# A minibinder along the strand edge of a STAS domain-containing protein

Let's begin with a methionine. It sits on an exposed strand of our target, a STAS domain-containing protein, and a 67-residue minibinder gathers side chains around it while pairing with its backbone. Every structure and outcome here comes from computation, and none from measurement.

Here is the target: MQEYPWYETVSEKDELMQGDFIKECPVIIPPLEISDSMEVKVVEYNTIIMSQSCDLVQRKLDLVLVCPIWPLSEFEKRNDFFKSKKGKEALRQGNVPGYHLLNKCEIKEFETDFLVVDFRNIYGVSLAFLVGLSQKRGDRLRLLPPYREHLSQAFARFFMRVGLPVDIPSFKKR

And the starting binder: RSAAERLRELSPLALEQAAARIAELKRRYPGRSDTVRLSNPAEPGDPDAWASIRFPSYDAFTRFFSQ

Backbone model:
């Protein structure tokens, strides 16, 4: 038995948390070109909630951040580097910014391959919509500590790449 | 297959999300073109293949969903 299990299942009655899996989540894709028409592109992804759990519980958000999740076997088909042992090891070590590897799930009826979280494609989904969707879909997979915190840190680190110091002049100097 | 049948291949929840977004755009930008374009993946698993349906007006779009 693992000392720290990766996953549990939670019911539709449980509050949404960071690390919850939302399968076949509708997301709106921004159009590629500026147009005078009202254009909407829509797709369904298997997703993981990235927004902080306290913000979800306190309803402080209009939009919830979700990222697509891909089985590693499917991810490899589109990314030749990750077919190699070197590429997979880099991914496992957390040395590939923009992607984060999760262990496979062996919970009956929720089995998964190793999973790749895609931080390069972040979508906002209405909190009210996600609450309703989760209530309709029943049980869902939830990522557990410490792996949820590792995911959260990797997500934050993707945006905290090295940059130059920049000061905005003080608003008190007039 | 008709335009209606192609749009109904989207899940009902995905279609509701798209319609809600279009209604928001109409409300937010009333002086822009009244035309609507709705796109979904043309084939499962193909990231570059999109199918689009165009409506000449918002009213045409809303009448489509009222059936």
């Amino acid at each position: 038995m693992q000392e720290y299990p990766w996953y549990e299942t939670v019911s539709e009655k449980d509050e949404l948390m960071q690390g919850d899996f939302i399968k076949e989540c509708p997301v709106i894709i921004p159009p590629l070109e500026i147009s005078d028409s009202m254009e909407v592109k829509v797709v369904e992804y298997n997703t993981i909630i990235m927004s902080q759990s306290c913000d979800l519980v306190q309803r402080k958000l209009d939009l919830v951040l979700v990222c697509p999740i891909w089985p590693l076997s499917e991810f490899e088909k589109r990314n030749d580097f990750f077919k190699s042992k070197k590429g997979k090891e880099a991914l496992r070590q957390g040395n590939v910014p923009g992607y984060h590897l999760l262990n496979k799930c062996e919970i009956k009826e929720f089995e998964t391959d190793f999973l790749v979280v895609d931080f390069r494609n972040i979508y906002g989904v209405s909190l009210a919509f996600l609450v309703g969707l989760s209530q309709k879909r029943g049980d869902r997979l939830r990522l557990l500590p410490p792996y949820r915190e590792h995911l959260s840190q990797a997500f934050a680190r993707f945006f905290m790449r090295v940059g130059l110091p920049v000061d905005i002049p003080s608003f008190k100097k007039r | 297959r008709s335009a209606a049948e192609r749009l109904r291949e989207l899940s009902p929840l995905a279609l509701e999300q798209a319609a809600a977004r279009i209604a928001e755009l109409k409300r937010r930008y009333p002086g822009r073109s009244d035309t609507v374009r709705l796109s979904n993946p043309a084939e499962p698993g193909d990231p570059d293949a999109w199918a689009s349906i165009r409506f000449p007006s918002y009213d045409a779009f809303t009448r489509f969903f009222s059936q």

That methionine is Met38. The binder's first strand pairs with target Met38, Val40 and Val42, and its second helix lies alongside, reaching target Phe129 and Leu133. At each step we mutate the incumbent, the best design so far, and compare.

## The second helix and the paired strand

Our first step is A14I/Q17I/I22T, all in the second helix. Binder Ala14 rests against target Glu44, Gln17 against target Pro26 and Phe129, and Ile22 against target Met38 and Val40. The variant shows far poorer predicted binding. It has no reliable placement on the target, so we can't say which mutation is responsible, and we keep the start.

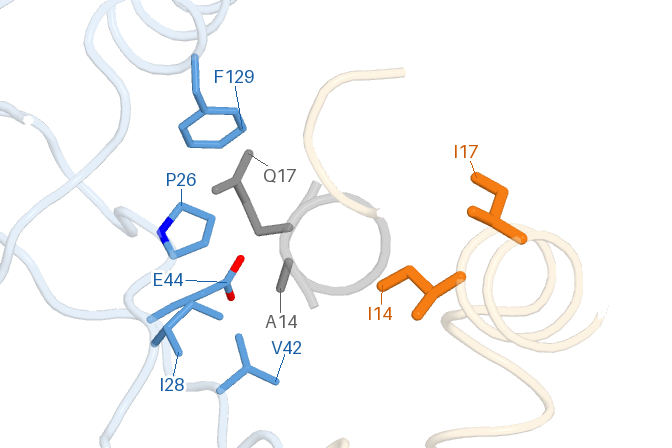
A14I/Q17I is laid onto the earlier pose, with old side chains gray, new ones orange, and target Pro26, Ile28, Val42, Glu44 and Phe129 blue. These views use one predicted model apiece and draw its polar contacts as dashes; the text counts only contacts that most of the models share.

Now take S11H/Q17M/P41A. Besides Gln17, this changes binder Ser11, a loop residue hydrogen-bonded to target Glu44, and binder Pro41, which lies against target Val43. Next to the incumbent, the variant is predicted to bind far worse. No convincing complex forms. Losing the hydroxyl or the proline's rigidity might matter, but the effects are entangled.

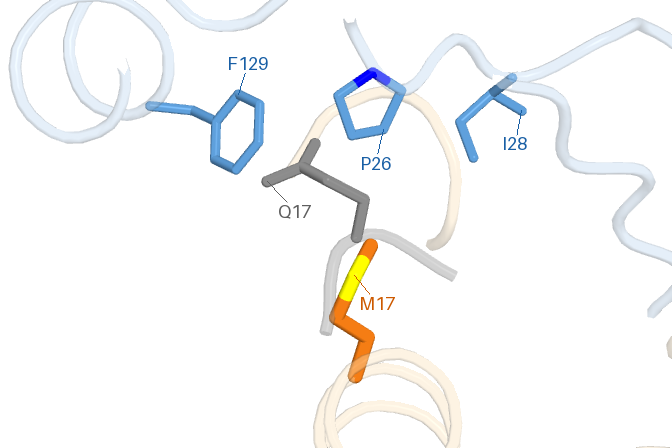
Q17M is overlaid on the earlier pose, near target Pro26, Ile28 and Phe129.

In A18I/R21F/G45D, the helix residues Ala18 and Arg21 start out touching target Val42 and Val40, respectively, and the backbone of binder Gly45 hydrogen-bonds to target Arg78. In simulations, this variant is computed to bind far less favorably than the incumbent. Its position is uncertain. Crowding under the helix is one possibility, and strain in the glycine's loop is another.

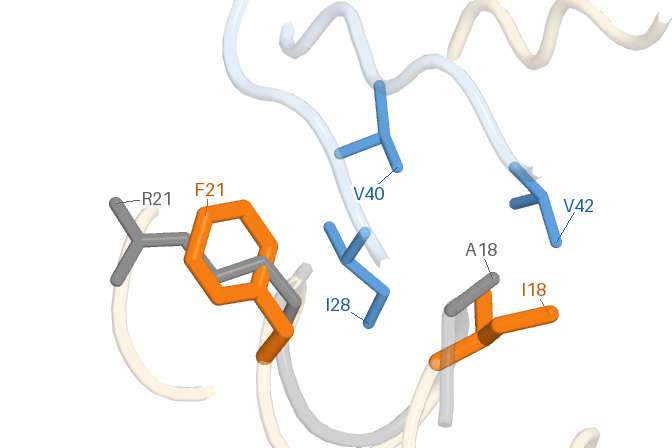
A18I/R21F appears with target Ile28, Val40 and Val42.

Next comes L25Y/D34Q/R37Y. Binder Leu25 leans on target Met38, which the loop residue Asp34 only grazes. Binder Arg37 joins the strand pairing and forms a salt bridge with target Glu39. The variant shows much poorer computed binding. Losing that charge pair could contribute, though there is no trustworthy pose to check. The start remains our incumbent.

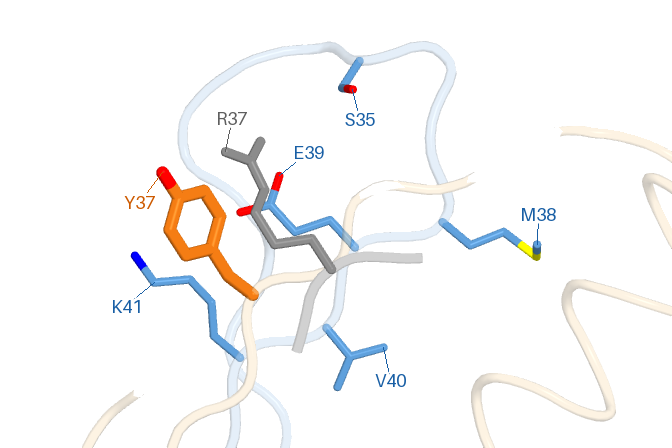
R37Y is superimposed on the earlier pose, beside target Met38, Glu39, Val40 and Lys41.

Consider Q17L/A18V/N40V. Again, binder Gln17 meets target Pro26 and Phe129, and Ala18 meets target Val42, which the binder's strand residue Asn40 just brushes. Compared with the incumbent, this variant is predicted to bind better, and we carry all three mutations forward.

Leu17 keeps the old partners and adds target Ile28, while Val18 stays on target Val42 and the binder's new Val40 remains peripheral. Elsewhere, binder Leu13 reaches target Lys136, and binder Pro47 reaches target Arg78. Leucine plausibly fits this nonpolar patch better than a polar amide does, but we can't credit it alone. Remember that isoleucine and methionine, also nonpolar, appeared here in losing combinations.

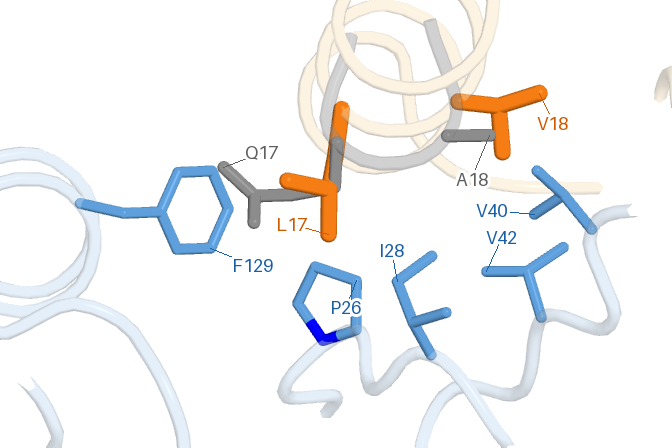
Q17L/A18V is shown among target Pro26, Ile28, Val40, Val42 and Phe129.

What about L38F? The binder's Leu38, on the first strand, makes only glancing contact with target Val40. In simulations of the complex, the variant is predicted to bind less favorably than the incumbent. The phenylalanine does reach target Val42, so a new contact is no guarantee of a gain. Perhaps the ring is awkward to accommodate, but the contacts don't explain the loss. Leucine stays.

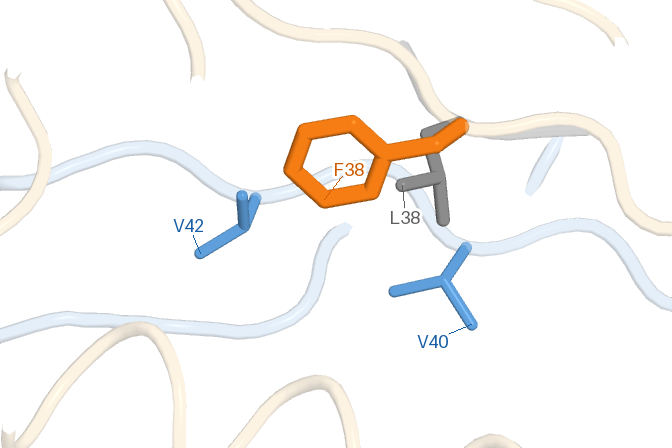
L38F is drawn with target Val40 and Val42.

With R32A/S39A/V40I we take in the loop before the strand, where binder Arg32 lies against target Asp36. Binder Ser39 pairs with target Val40 and Val42 and touches Lys41, while the binder's own Val40 skims target Val42. The variant shows far poorer predicted binding and is set aside.

Ala39 preserves the pairing, as we'd expect for backbone bonds, and Ile40 is still marginal. But Ala32 hardly reaches the target, and neighboring Ser33 loses packing and a hydrogen bond with target Asp36. That points to the loop, without isolating it.

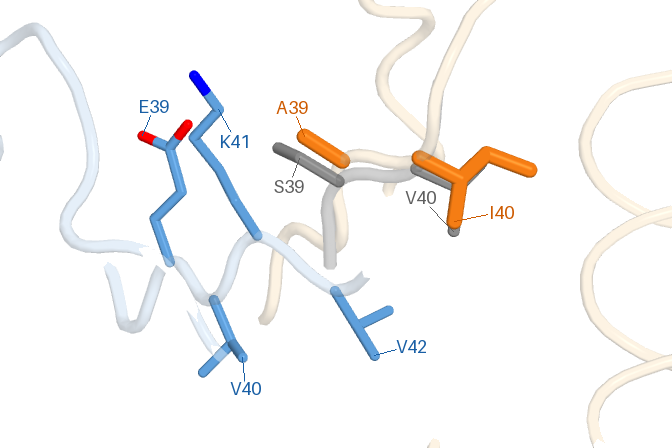
S39A/V40I faces target Glu39, Val40, Lys41 and Val42.

Then we have A14L/L17I/R37Y. In the incumbent, Ala14 touches target Pro26 and Glu44, Leu17 covers the patch around target Phe129, and Arg37 lies along target Glu39. Next to that design, the variant is expected to bind worse, so we don't keep it.

Ile17 retains the same partners, Leu14 adds target Val42, and Tyr37 adds target Ser37 with the pairing intact. However, binder Leu10 and Ser11 lose contacts with target Glu44, and binder Leu13 leaves target Lys136. A bulkier residue 14 may be nudging this end of the helix away.

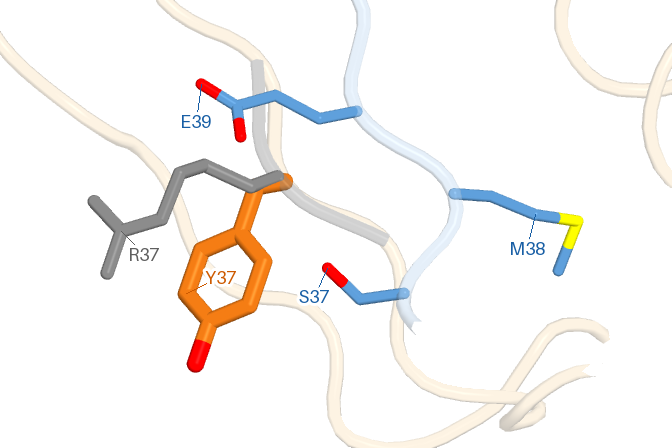
R37Y is shown alongside target Ser37, Met38 and Glu39.

Our next step is E9G/L15V/V36I. Glu9 and Leu15, in the binder's first and second helices, have no steady target partner, while its strand residue Val36 sits against target Met38. In simulations, the variant is computed to bind more favorably than the incumbent, and it takes that design's place.

Ile36 stays on the methionine, and Gly9 grazes target Glu44. Binder Leu38 settles against target Val40 as Ile22 leaves it, and binder Pro47 loses target Arg78. The larger isoleucine may cover the methionine more fully, though the gain belongs to the trio.

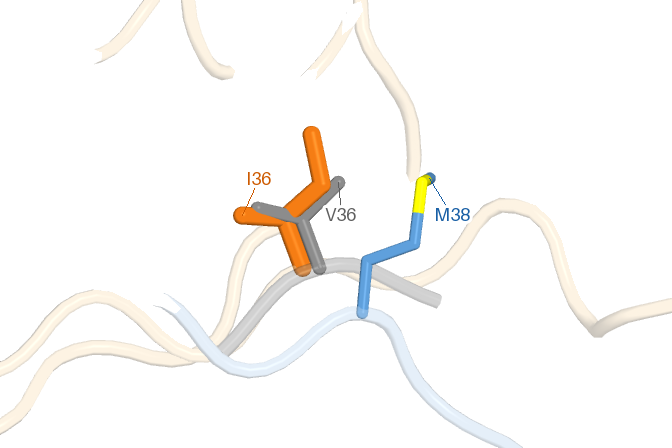
V36I is pictured with target Met38.

## The loops and the rim

Now G45D by itself. In this incumbent, the binder's Gly45 only brushes target Arg78. The variant shows far poorer modelled binding. You might have expected a salt bridge to that arginine, yet no dependable pose emerges. Glycine permits backbone angles that aspartate reaches less easily, so it may be shaping the loop. We keep it.

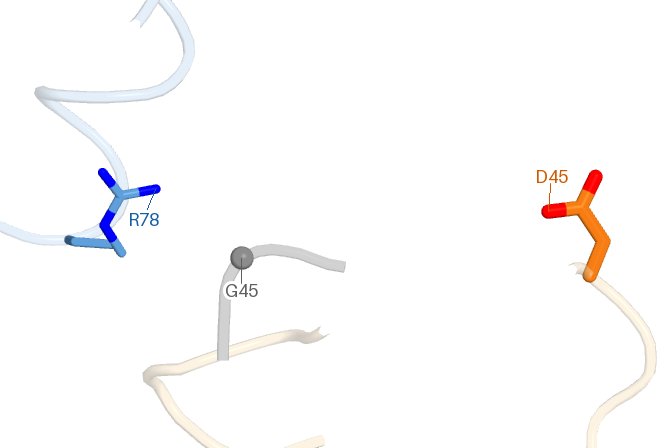
G45D is laid onto the earlier pose near target Arg78.

R32L changes the binder loop residue that rests on target Asp36. Against the incumbent, this variant is predicted to bind far worse. It can't be placed with confidence, and arginine stays. Together with the earlier alanine variant, this suggests that a long, positive side chain suits this acidic spot.

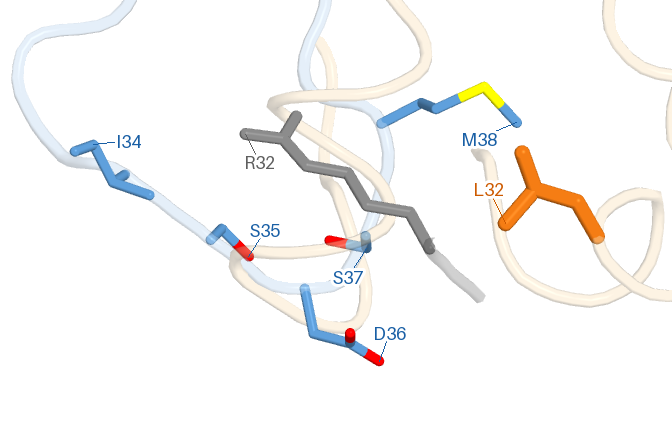
R32L is overlaid on the earlier pose, by the target stretch from Ile34 to Met38.

W50Y swaps one aromatic for another on the binder's second strand, where Trp50 lies over target Lys41 and Val43. In the simulated complex, the variant is predicted to bind much less favorably than the incumbent. No clear docking arrangement survives. Presumably the smaller ring can't replace the indole's broad surface, either against the target or within the binder's fold, and we retain tryptophan.

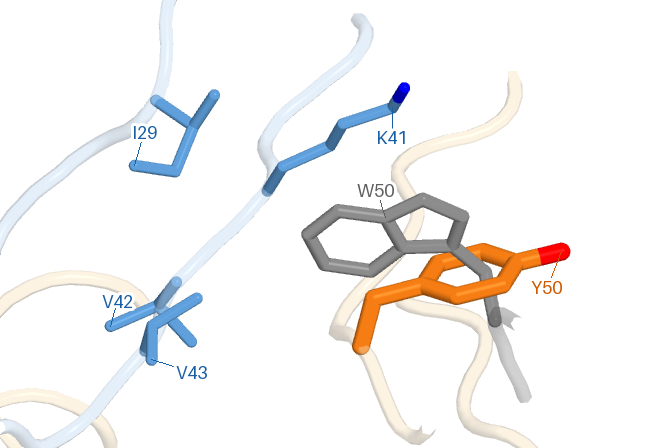
W50Y is set on the earlier pose with target Ile29, Lys41, Val42 and Val43.

Let's turn to L13E, near the start of the second helix, where Leu13 touches target Phe129, Leu133 and Lys136. The variant shows better predicted binding and becomes the incumbent.

Glu13 gives up Phe129 but still lies against Leu133 and Lys136, and it forms salt bridges with target Lys136 and Arg137. Binder Ser11 also gains a hydrogen bond to Arg137. The likely reason is that the nonpolar patch has a positive rim here, so glutamate can pack with its carbon stem and pair with its charged tip.

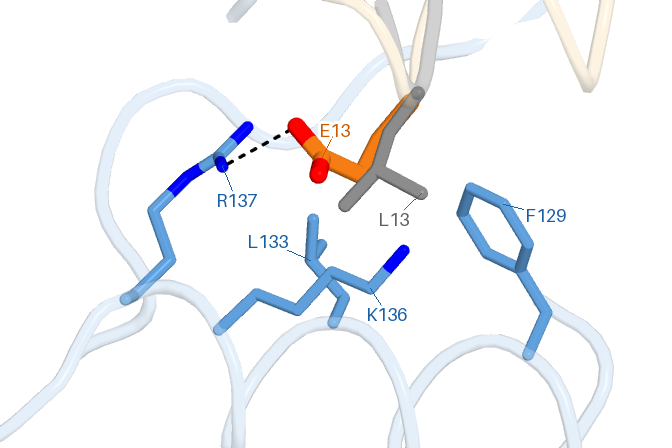
L13E appears with target Phe129, Leu133, Lys136 and Arg137.

In the adjoining loop we try L10H. Binder Leu10 nestles against target Val42 and Glu44. Next to the incumbent, the variant is computed to bind far worse. There is no credible pose to inspect, but a flat, polar ring is probably a poor substitute for leucine against a valine. The incumbent stands.

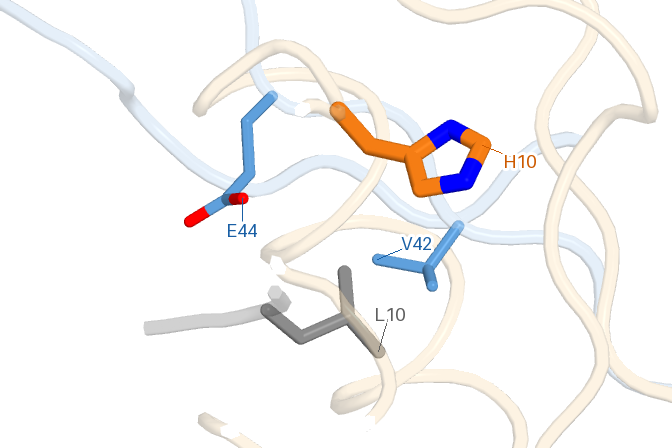
L10H is superimposed on the earlier pose, near target Val42 and Glu44.

## Around target Asp36 and Met38

Take L25Y/S33V/R54L. Binder Leu25 touches target Met38, and binder Ser33 sits against target Asp36, with hydrogen bonds involving the backbone. Arg54, on the binder's second strand, has no lasting target contact. From the simulations, the variant is expected to bind less favorably than the incumbent, and we drop it.

Tyr25 still meets the methionine, but Val33 all but loses Asp36. Binder Arg21, Lys26 and Thr35 also lose their packing against target Val40, Met38 and Ser37, respectively. Branched valine may distort the loop, or tyrosine may displace the helix.

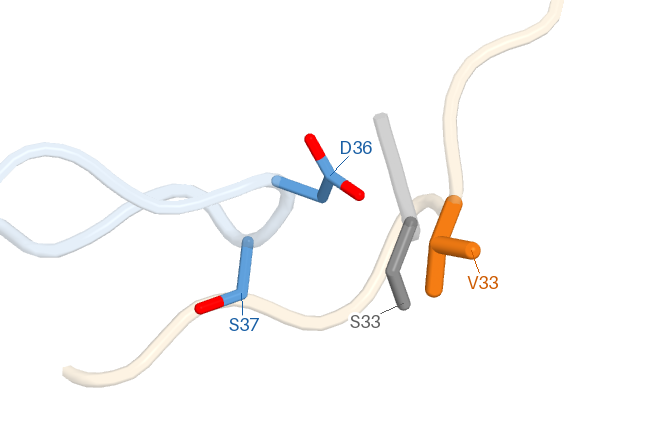
S33V is drawn beside target Asp36 and Ser37.

Now consider G9E/E24R/R32L. Binder Gly9 skims target Glu44, Glu24 in the second helix has no stable target partner, and Arg32 rests on target Asp36. The variant shows far poorer predicted binding and isn't kept. It finds no reliable pose. R32L did that alone, so it may be explanation enough, and we learn little about its companions.

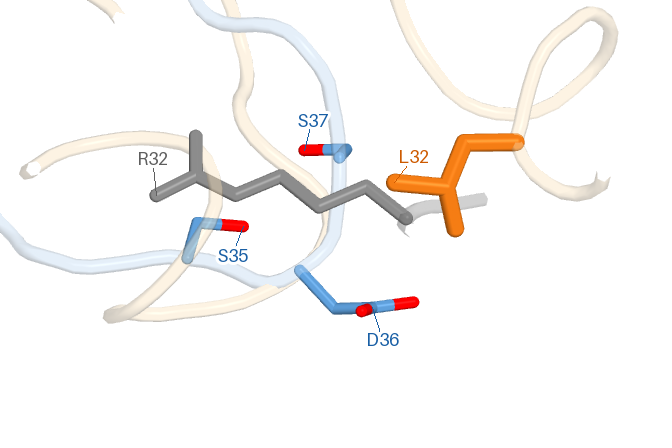
R32L is placed on the earlier pose with target Ser35, Asp36 and Ser37.

## The interface as a whole

The best design in the series combines E9G/L13E/L15V/Q17L/A18V/V36I/N40V, and it is predicted to bind far better than the start, with a confidently modelled interface.

Here is its sequence: RSAAERLRGLSPEAVELVAARIAELKRRYPGRSDTIRLSVPAEPGDPDAWASIRFPSYDAFTRFFSQ

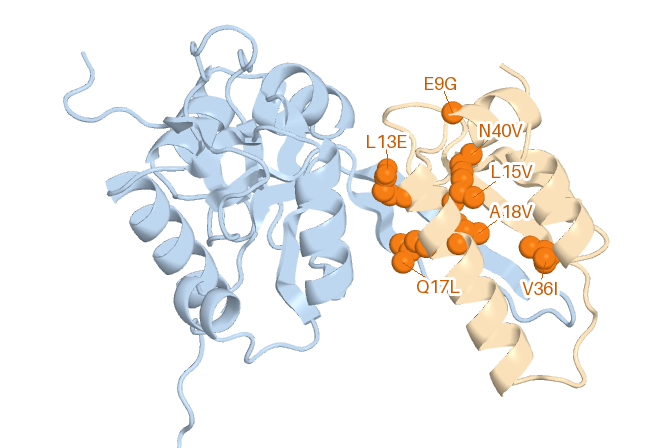
The final complex shows the target in pale blue and the binder in pale orange, with side chains that differ from the start as orange spheres.

So what does this target want? The predictions favor a binder strand whose backbone, at positions 35, 37 and 39, pairs with target Met38, Val40 and Val42. They favor well-fitted nonpolar cover around it: binder Ile22, Leu25 and Ile36 at the methionine, Leu10, Val18 and Leu38 at the valines, and Leu17 at target Pro26, Ile28 and Phe129. Several of those choices were tested only in groups. Single mutations support glutamate at binder position 13, facing target Lys136 and Arg137, along with leucine at 10, arginine at 32, glycine at 45 and tryptophan at 50.

The same predictions argue against phenylalanine at binder position 38 and, more tentatively, against bulk at 14 or valine at 33. They favor matching the charge at the rim and avoiding any change that loosens the binder's loop from target Asp36.